Designing a minibinder against RNA 2',3'-cyclic phosphodiesterase

The target is RNA 2',3'-cyclic phosphodiesterase from unclassified Actinomycetota.

Target sequence: MAELIRVFVGIPLDEETRHRLAHVVRSRVGLMPGHPVPPENWHVTLRFLGPIEEVALDRVRAAFAGADLGAAFKIRWGALGAFPRPSRAGVLWIGMEEDGSHLHELAERVDAALEVAGFPPEDRPFRPHLTISRLRPEEDLREVVGEGWRCDVPMGVTRLSVFQSRLGRGGAKYRVLDEYPLKDR

Starting binder: MDESIRSALEAYRKMTPEERDEFFGEMVDDEGFLFRFVALLKADDPELFAEFVRENPEAVAEYFEQ

Folding the sequences together gives this model.
């Protein structure tokens, strides 16, 4: 009866950071292997909810509106990596570094809010990353990933977004449904 | 605790191959969701699971054999 909406929760990138990262990544990687994720789609996934009904999305909105998501913090974008592994990669990504555990704390607060909305907490480790290309079939990206390279671009984490994902020509299209600010320091 | 994953499985059955590729890419960004989805697929639809494995062999091996 009700139509399903494909939804995920993530950390968006501001335009300045997106442009800086795109430049640094292009300089490091050159011709991107696989199917590049366009920079306007770049984000850090906190939780993928999949296809859900509008009523479930309404519960997510209510839960985040009432949630304590913690204070804003800073990260630095770091090295390249691959999933499941560099020798047989299906995903090429950029990792991030921080002076503490703020990313994992945010993920825990997001899980707590989503549990209020009716979504069980994650039972596998949170592995924060920014996907920049998907590879099908999988490829050996050990030379691309390399060792020792770090982009070292700073970014403030000041909000999270609830995204809708839809298929379009040339891949997925993302739309911000809602944004939730983190507290001032 | 399988309701949202069952909804995902039902949607997946109706997807075109292109839609399935994009959906897989999104699941890989959330390892927990991917693991639960693959576990349900294997249990509930062995033929579709076999097809999934043929198209995603290393991802499946990572989540079920390692």
């Amino acid at each position: 009866m009700a139509e399903l909406i494909r939804v995920f929760v993530g950390i968006p990138l501001d335009e300045e950071t997106r442009h800086r990262l795109a430049h640094v990544v292009r300089s490091r990687v050159g011709l991107m292997p696989g199917h590049p994720v366009p920079p306007e789609n770049w984000h850090v996934t906190l939780r993928f909810l999949g296809p859900i009904e509008e009523v479930a999305l309404d519960r997510v909105r209510a839960a985040f509106a009432g949630a304590d998501l913690g204070a804003a913090f800073k990260i630095r974008w770091g090295a390249l990596g691959a999933f499941p592994r560099p020798s047989r990669a299906g995903v090429l990504w950029i990792g991030m570094e921080e002076d503490g555990s703020h990313l994992h704390e945010l993920a825990e607060r997001v899980d707590a809010a989503l549990e209020v909305a009716g979504f069980p907490p994650e039972d596998r480790p949170f592995r924060p990353h920014l996907t920049i290309s998907r590879l099908r079939p999988e490829e050996d990206l050990r030379e691309v990933v390399g060792e020792g390279w770090r982009c070292d671009v700073p970014m403030g984490v000041t909000r999270l977004s609830v995204f809708q994902s839809r298929l379009g020509r040339g891949g997925a299209k993302y739309r911000v449904l809602d944004e939730y600010p983190l507290k001032d320091r | 605790m399988d309701e949202s994953i069952r909804s995902a499985l039902e949607a997946y059955r109706k997807m075109t191959p292109e839609e399935r590729d994009e959906f897989f890419g999104e699941m890989v960004d959330d390892e927990g969701f991917l693991f639960r989805f693959v576990a349900l697929l294997k249990a509930d639809d062995p033929e579709l699971f076999a097809e999934f494995v043929r198209e995603n062999p290393e991802a499946v091996a990572e989540y079920f054999e390692q």

Every complex here is a computer model, and every binding outcome is predicted from those models, not measured.

1. How does the starting binder respond to swapping glycine 32 to serine, at a spot in helix 3 that grazes target Glu122 and Arg124? Prediction: The design comes out ahead and becomes the baseline for further swaps. Serine rests against target Glu122 and hydrogen-bonds to Asp123 and the backbone of Asp123 and Arg124. Its small hydroxyl side chain probably secures a loop that glycine could hardly reach.

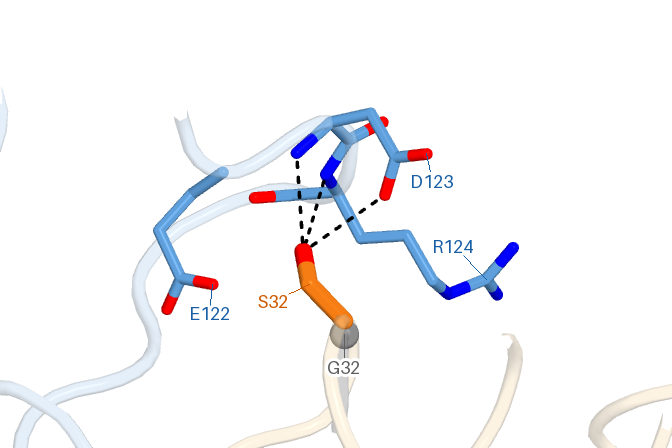
Glycine 32 to serine, with the old residue gray, the new one orange, and target Glu122, Asp123 and Arg124 blue. The close-ups each come from a single predicted structure, whose polar contacts are dashed; the text follows the consensus of the predictions, so the two can differ.

2. Binder Asp29, in helix 2, touches target Thr45, hydrogen-bonds to His129 and Thr131, and forms a salt bridge with Arg134. What follows from swapping aspartate 29 to serine? Prediction: The design ranks about level, so the baseline stays. Serine keeps the contact with target Thr45 and the bond to His129, suggesting that the salt bridge is dispensable.

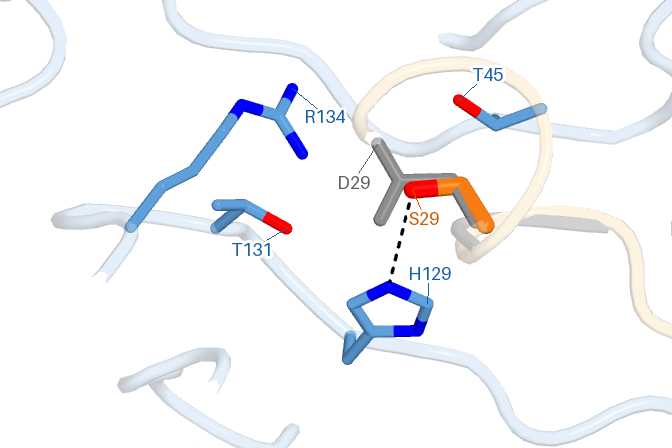
Aspartate 29 to serine, beside target Thr45, His129, Thr131 and Arg134.

3. What happens with alanine 8 to glutamate, glutamate 26 to valine, methionine 27 to alanine and glutamate 58 to asparagine? Binder Ala8 grazes target Pro51, and binder Glu58 pairs with target Arg85. The other two lie against target Phe48, with the glutamate also engaging Arg6 and Ser165. Prediction: The design falls far behind, and no reliable binding arrangement emerges. Trimming helix 2 around target Phe48 may contribute, but no swap is tested alone.

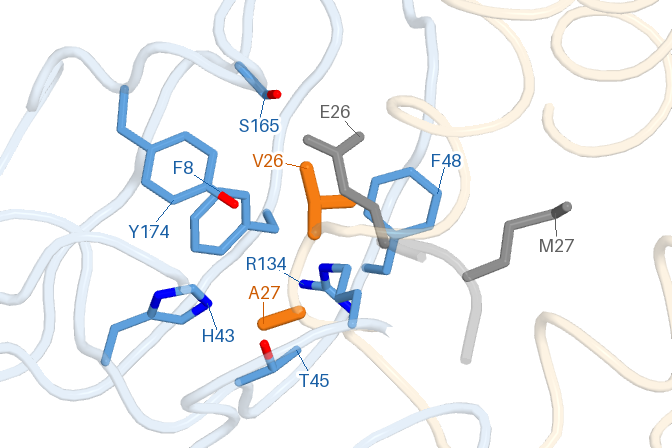
Glutamate 26 to valine and methionine 27 to alanine, overlaid on the earlier pose near target Phe48 and Ser165.

4. Binder Ser4 touches target Phe119, binder Glu22 meets target Leu167 and Gly171, and binder Phe23 and Asp30 both contact target Phe48. How do serine 4 to tryptophan, glutamate 22 to tryptophan, phenylalanine 23 to lysine and aspartate 30 to histidine fare together? Prediction: The calculation strongly disfavors them. Binder Trp4 adds packing, but lysine brings positive charge near target Arg6, and histidine lacks aspartate's bond to the target Phe48 backbone. Both are plausible costs.

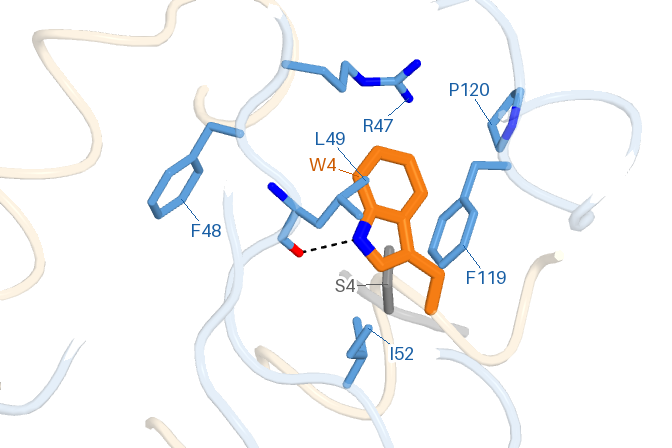
Serine 4 to tryptophan, near target Leu49, Phe119 and Pro120.

5. Where does a design land with alanine 8 to phenylalanine, glutamate 22 to serine, methionine 27 to alanine and glutamate 58 to histidine? The old residues meet target Pro51, Leu167, Phe48 and Arg85, respectively. Prediction: It ranks lower. Serine hydrogen-bonds to target Arg6 and histidine to target Glu138, but these gains may not repay the lost packing on target Leu167 and the smaller side chain against Phe48.

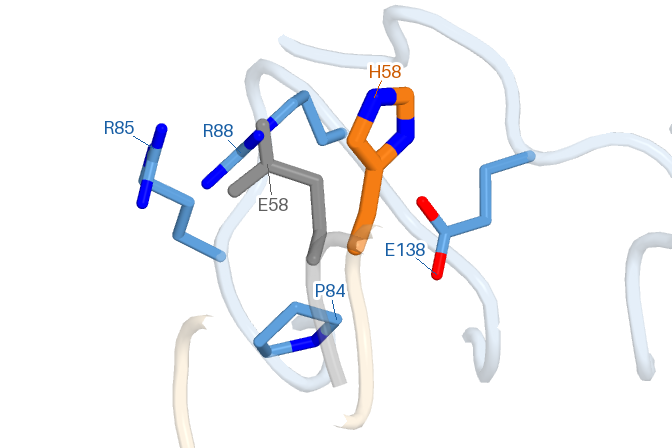
Glutamate 58 to histidine, beside target Arg85, Arg88 and Glu138.

6. Binder Ser4 touches target Phe119, while binder Glu31, Glu55 and Glu58 form salt bridges with target arginines. What comes of serine 4 to glutamate, glutamate 31 to leucine, glutamate 55 to valine and glutamate 58 to arginine? Prediction: This design is inferior by the score. It gains a bridge to target Arg47, but the replaced glutamates' bridges vanish, and binder Arg58 sits near target Arg88. A poorer charge match is the likely cause.

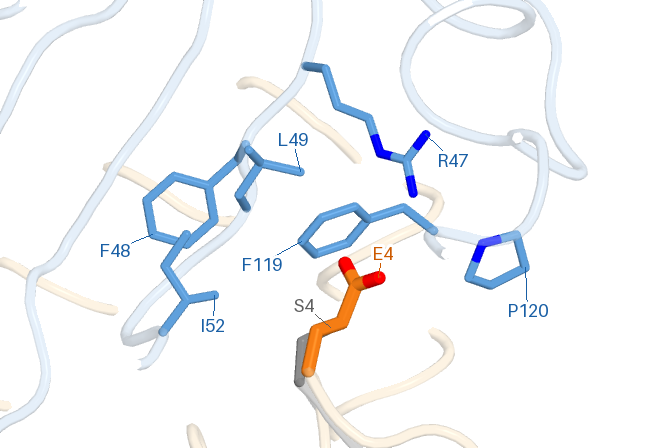
Serine 4 to glutamate, near target Arg47 and Phe119.

7. Binder Asp30, in the loop between helices 2 and 3, hydrogen-bonds to the target Phe48 backbone but lies near negatively charged Glu122. What does aspartate 30 to tryptophan do? Prediction: The design comes out behind. The ring spreads over target Thr45 through Phe48, Glu122 and Phe126, yet the backbone bond disappears and neighboring binder residues lose packing. Extra surface apparently cannot replace a precise polar fit.

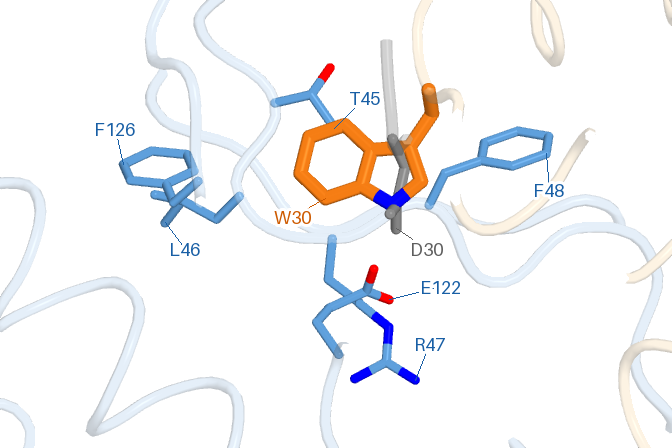
Aspartate 30 to tryptophan, among target Thr45, Arg47, Phe48, Glu122 and Phe126.

8. What is the effect of serine 7 to asparagine, glutamate 22 to glutamine, glutamate 55 to aspartate and glutamate 58 to glycine? The serine, in helix 1, grazes target Leu4 and Pro51, and the glutamates meet target Leu167, Arg136 and Arg85, respectively. Prediction: The design ranks higher and becomes the baseline. Asparagine settles against target Leu4 and Pro51 and bonds to the latter's backbone. Glutamine bonds to the target Gly168 backbone, and glycine's backbone to target Glu138. These hydrogen bonds may outweigh the lost salt bridges, though the credit belongs to the set.

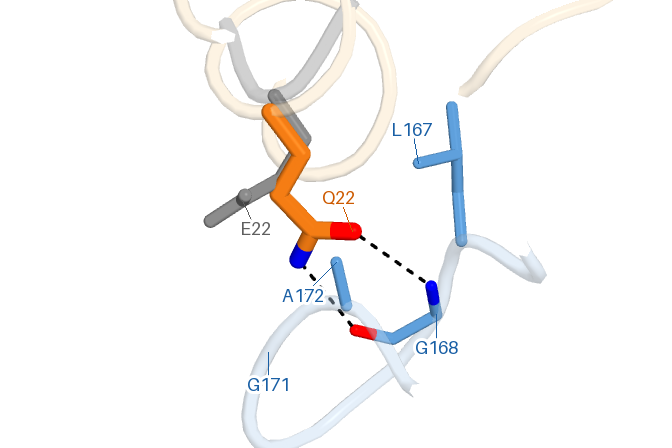
Glutamate 22 to glutamine, beside target Leu167, Gly168, Gly171 and Ala172.

9. How do glutamate 3 to glutamine, phenylalanine 33 to tyrosine, phenylalanine 35 to alanine and asparagine 56 to tyrosine compare with the baseline? The glutamate has no lasting contact, while the others meet target Phe48, Arg124 and Arg136, respectively. Prediction: They roughly tie with it and are not kept. Both tyrosines retain their predecessors' partners, while alanine scarcely reaches target Arg124, so the binder's Phe35 ring seems expendable.

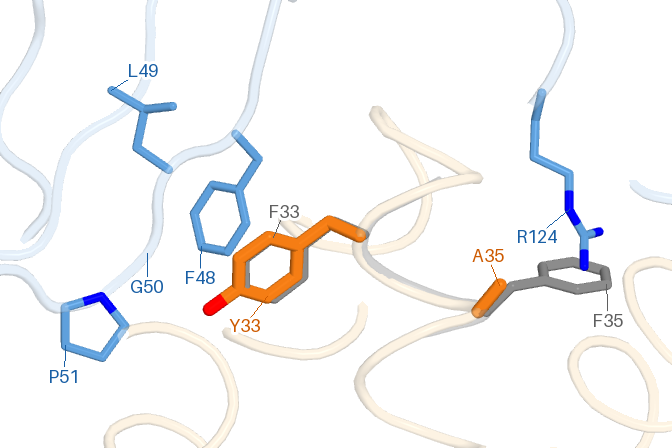
Phenylalanine 33 to tyrosine and phenylalanine 35 to alanine, near target Phe48, Leu49, Gly50 and Arg124.

10. Binder Asp2, Phe35 and Ala59 contact target Pro120, Arg124 and Glu138, respectively, and binder Asp29 bonds to target His129 and Thr131. What results from aspartate 2 to asparagine, aspartate 29 to leucine, phenylalanine 35 to tryptophan and alanine 59 to valine? Prediction: The design ranks far lower. The binder shifts, with leucine meeting target His35 and Arg134 and helix 1 losing contacts with target Pro51. Unlike the tolerated serine, leucine's side chain cannot hydrogen-bond, which may explain part of the drop.

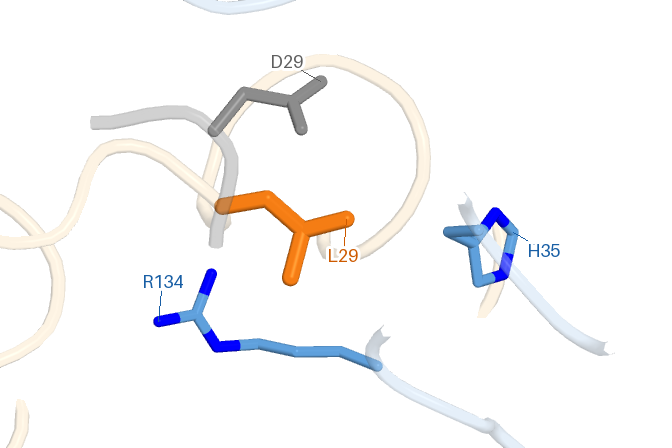
Aspartate 29 to leucine near target His35 and Arg134, with the old binder overlaid on the new pose.

11. What about serine 4 to arginine, phenylalanine 23 to valine, aspartate 30 to lysine and arginine 36 to lysine? The serine grazes target Phe119, the phenylalanine lies against target Arg6, Phe48 and Leu167, and binder Asp30 and Arg36 pair with target Arg47 and Asp123, respectively. Prediction: The combination is far inferior by the score. Valine keeps only target Leu167, those salt bridges disappear, and binder Arg4 and Lys30 approach target Arg47. Lost aromatic packing and charge repulsion probably both contribute.

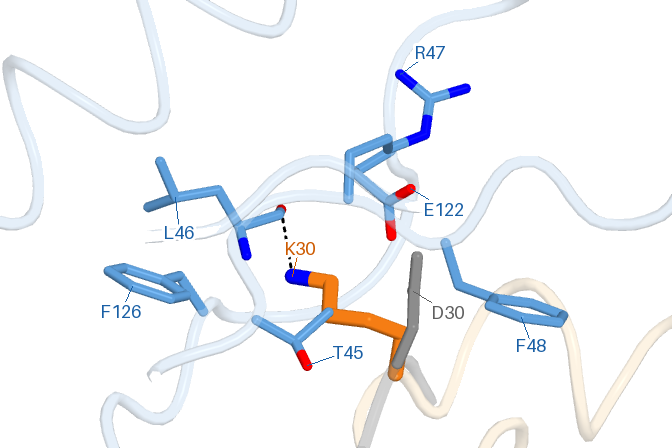
Aspartate 30 to lysine, beside target Thr45, Leu46, Arg47 and Phe48.

12. In helix 5, binder Glu62 touches target Pro84 and forms a salt bridge with Arg85. How does glutamate 62 to tyrosine fare? Prediction: The ranking hardly moves, and the baseline stands. Tyrosine keeps the contact with target Pro84 without the bridge, so that charge pair seems to add little.

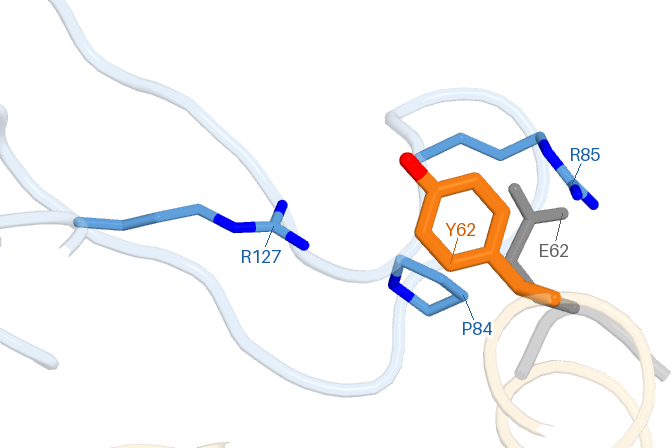
Glutamate 62 to tyrosine, near target Pro84, Arg85 and Arg127.

13. Binder Glu18 bonds to the target Gly170 backbone, binder Asp30 and Glu31 pair with target arginines, and binder Phe33 covers target Phe48 through Gly50. What follows from glutamate 18 to tyrosine, aspartate 30 to asparagine, glutamate 31 to phenylalanine and phenylalanine 33 to arginine? Prediction: The design is heavily disfavored, and its placement is too uncertain to read contacts from. Removing acids and putting a charge on a hydrophobic patch could both be responsible.

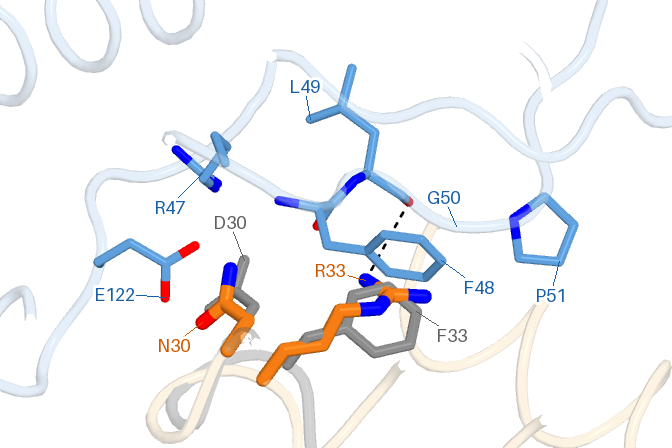
Phenylalanine 33 to arginine and aspartate 30 to asparagine, with target Arg47, Phe48, Leu49 and Gly50.

14. Where do serine 4 to phenylalanine, glutamine 22 to threonine, glutamate 26 to phenylalanine and glutamate 31 to aspartate leave the design? In order, the old residues graze target Phe119, bond to Gly168, bond to Ser165, and pair with Arg124 and Arg127. Prediction: It comes out far behind. Binder Phe26 nestles among target Phe8, Phe48 and Tyr174, but the polar links to target Gly168, Ser165 and Arg124 from these positions break, and binder Asn7 leaves target Pro51. The added packing apparently cannot compensate.

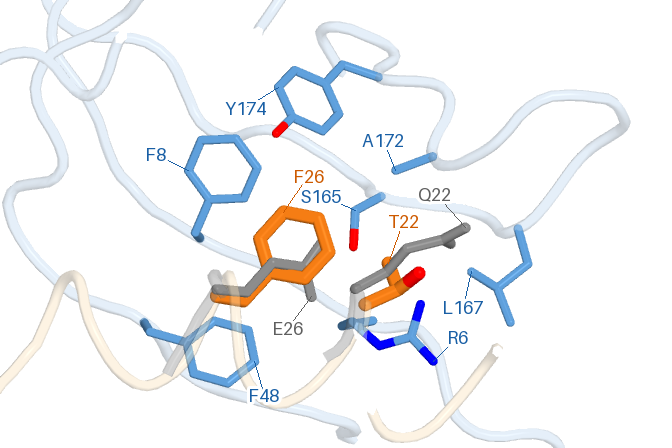
Glutamate 26 to phenylalanine and glutamine 22 to threonine, near target Phe48, Ser165, Leu167 and Tyr174.

15. From a loop, binder Asn56 hydrogen-bonds to target Arg136. What does asparagine 56 to tyrosine do alone? Prediction: The calculation has no clear preference, so asparagine stays. Tyrosine leans against target Arg136 and binder Asp55 gains a salt bridge to it, perhaps offsetting the lost bond.

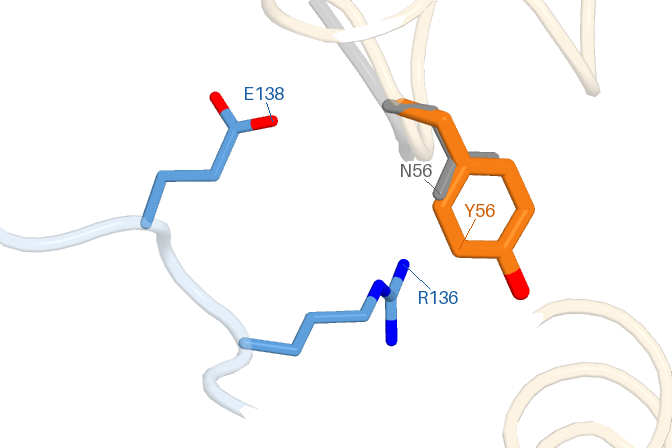
Asparagine 56 to tyrosine, beside target Arg136 and Glu138.

16. Binder Arg54, in helix 4, makes no consistent contact with the target. How does arginine 54 to lysine rank? Prediction: It is about even and is not adopted. Lysine also stays clear of the target and preserves the charge, which likely explains the tie.

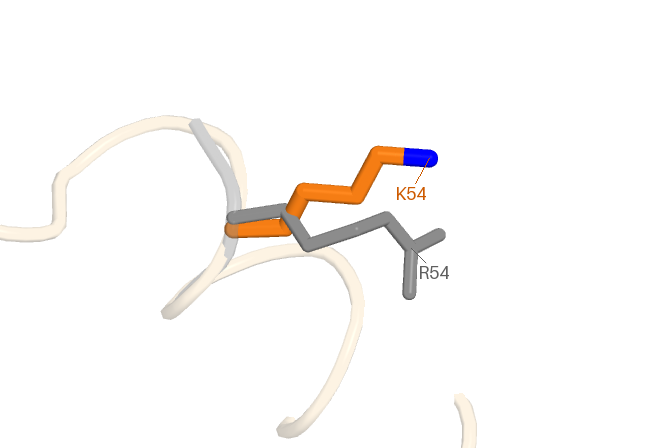
Arginine 54 to lysine, with no target residue near enough to show.

17. In helix 3, binder Phe33 lies across target Phe48, Leu49 and Gly50. What happens with phenylalanine 33 to tyrosine alone? Prediction: The score is essentially unchanged, and the baseline holds. Tyrosine covers the same residues, suggesting that either aromatic ring suits this strand.

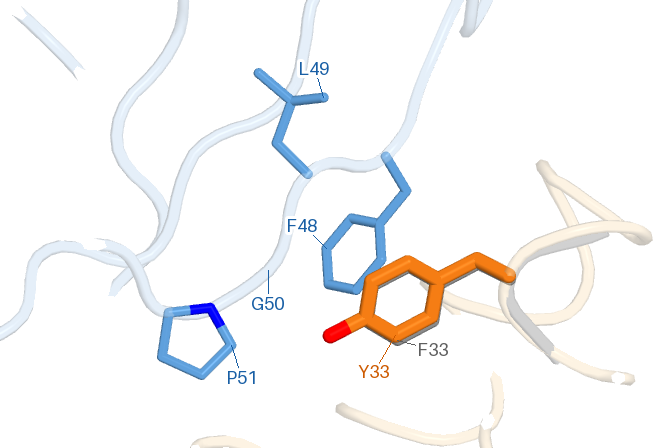
Phenylalanine 33 to tyrosine, beside target Phe48 through Pro51.

18. Binder Gln22, in helix 2, touches target Leu167 and Gly171 and bonds to the Gly168 backbone. What comes of glutamine 22 to leucine? Prediction: Neither design pulls ahead, so glutamine remains. Leucine loses the bond but keeps the packing, and its hydrophobic fit with target Leu167 may make up the difference.

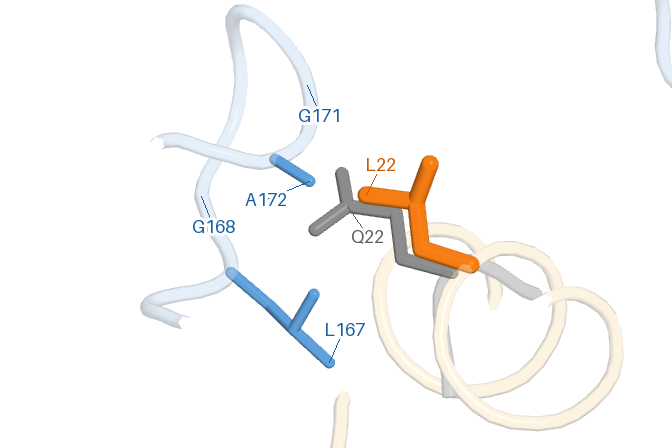
Glutamine 22 to leucine, near target Leu167, Gly168 and Gly171.

Design 8 is the best overall in the prediction. It carries glycine 32 to serine together with serine 7 to asparagine, glutamate 22 to glutamine, glutamate 55 to aspartate and glutamate 58 to glycine.

Final binder: MDESIRNALEAYRKMTPEERDQFFGEMVDDESFLFRFVALLKADDPELFAEFVRDNPGAVAEYFEQ

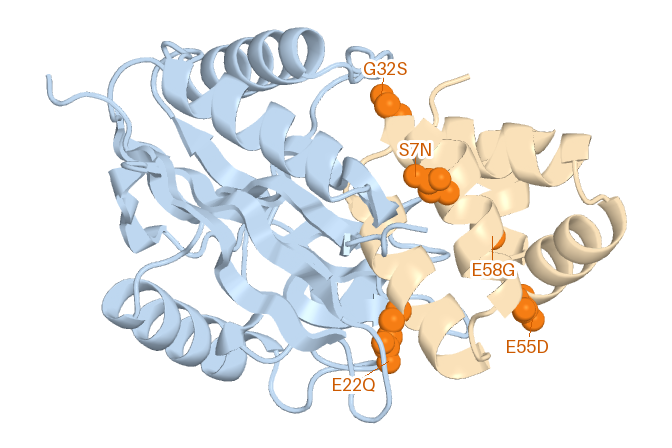
The final complex, with the target pale blue, the binder pale orange and side chains that differ from the start as orange spheres.

The predictions favor an interface carried by binder helices 2 and 3 and the loop between them. Binder Phe23, Met27 and an aromatic ring at position 33 pack around target Phe48. Beside them, the favored pattern is polar: glutamate at 26, a small hydrogen-bonding residue at 29, aspartate at 30, glutamate at 31 and serine at 32. Single swaps support the choices at 30 and 32 and show tolerance at 29 and 33. The rest is inferred from grouped swaps, as is the value of hydrogen bonds from binder Asn7 and the Gly58 backbone.

Binder position 22 accepts glutamine or leucine, both touching target Leu167 and Gly171, and positions 35, 54, 56 and 62 each tolerate some change. The calculation disfavors bulk at position 30, along with combinations that put positive charge beside the target's arginines, thin the packing around target Phe48, or trade the central polar contacts for hydrophobic ones.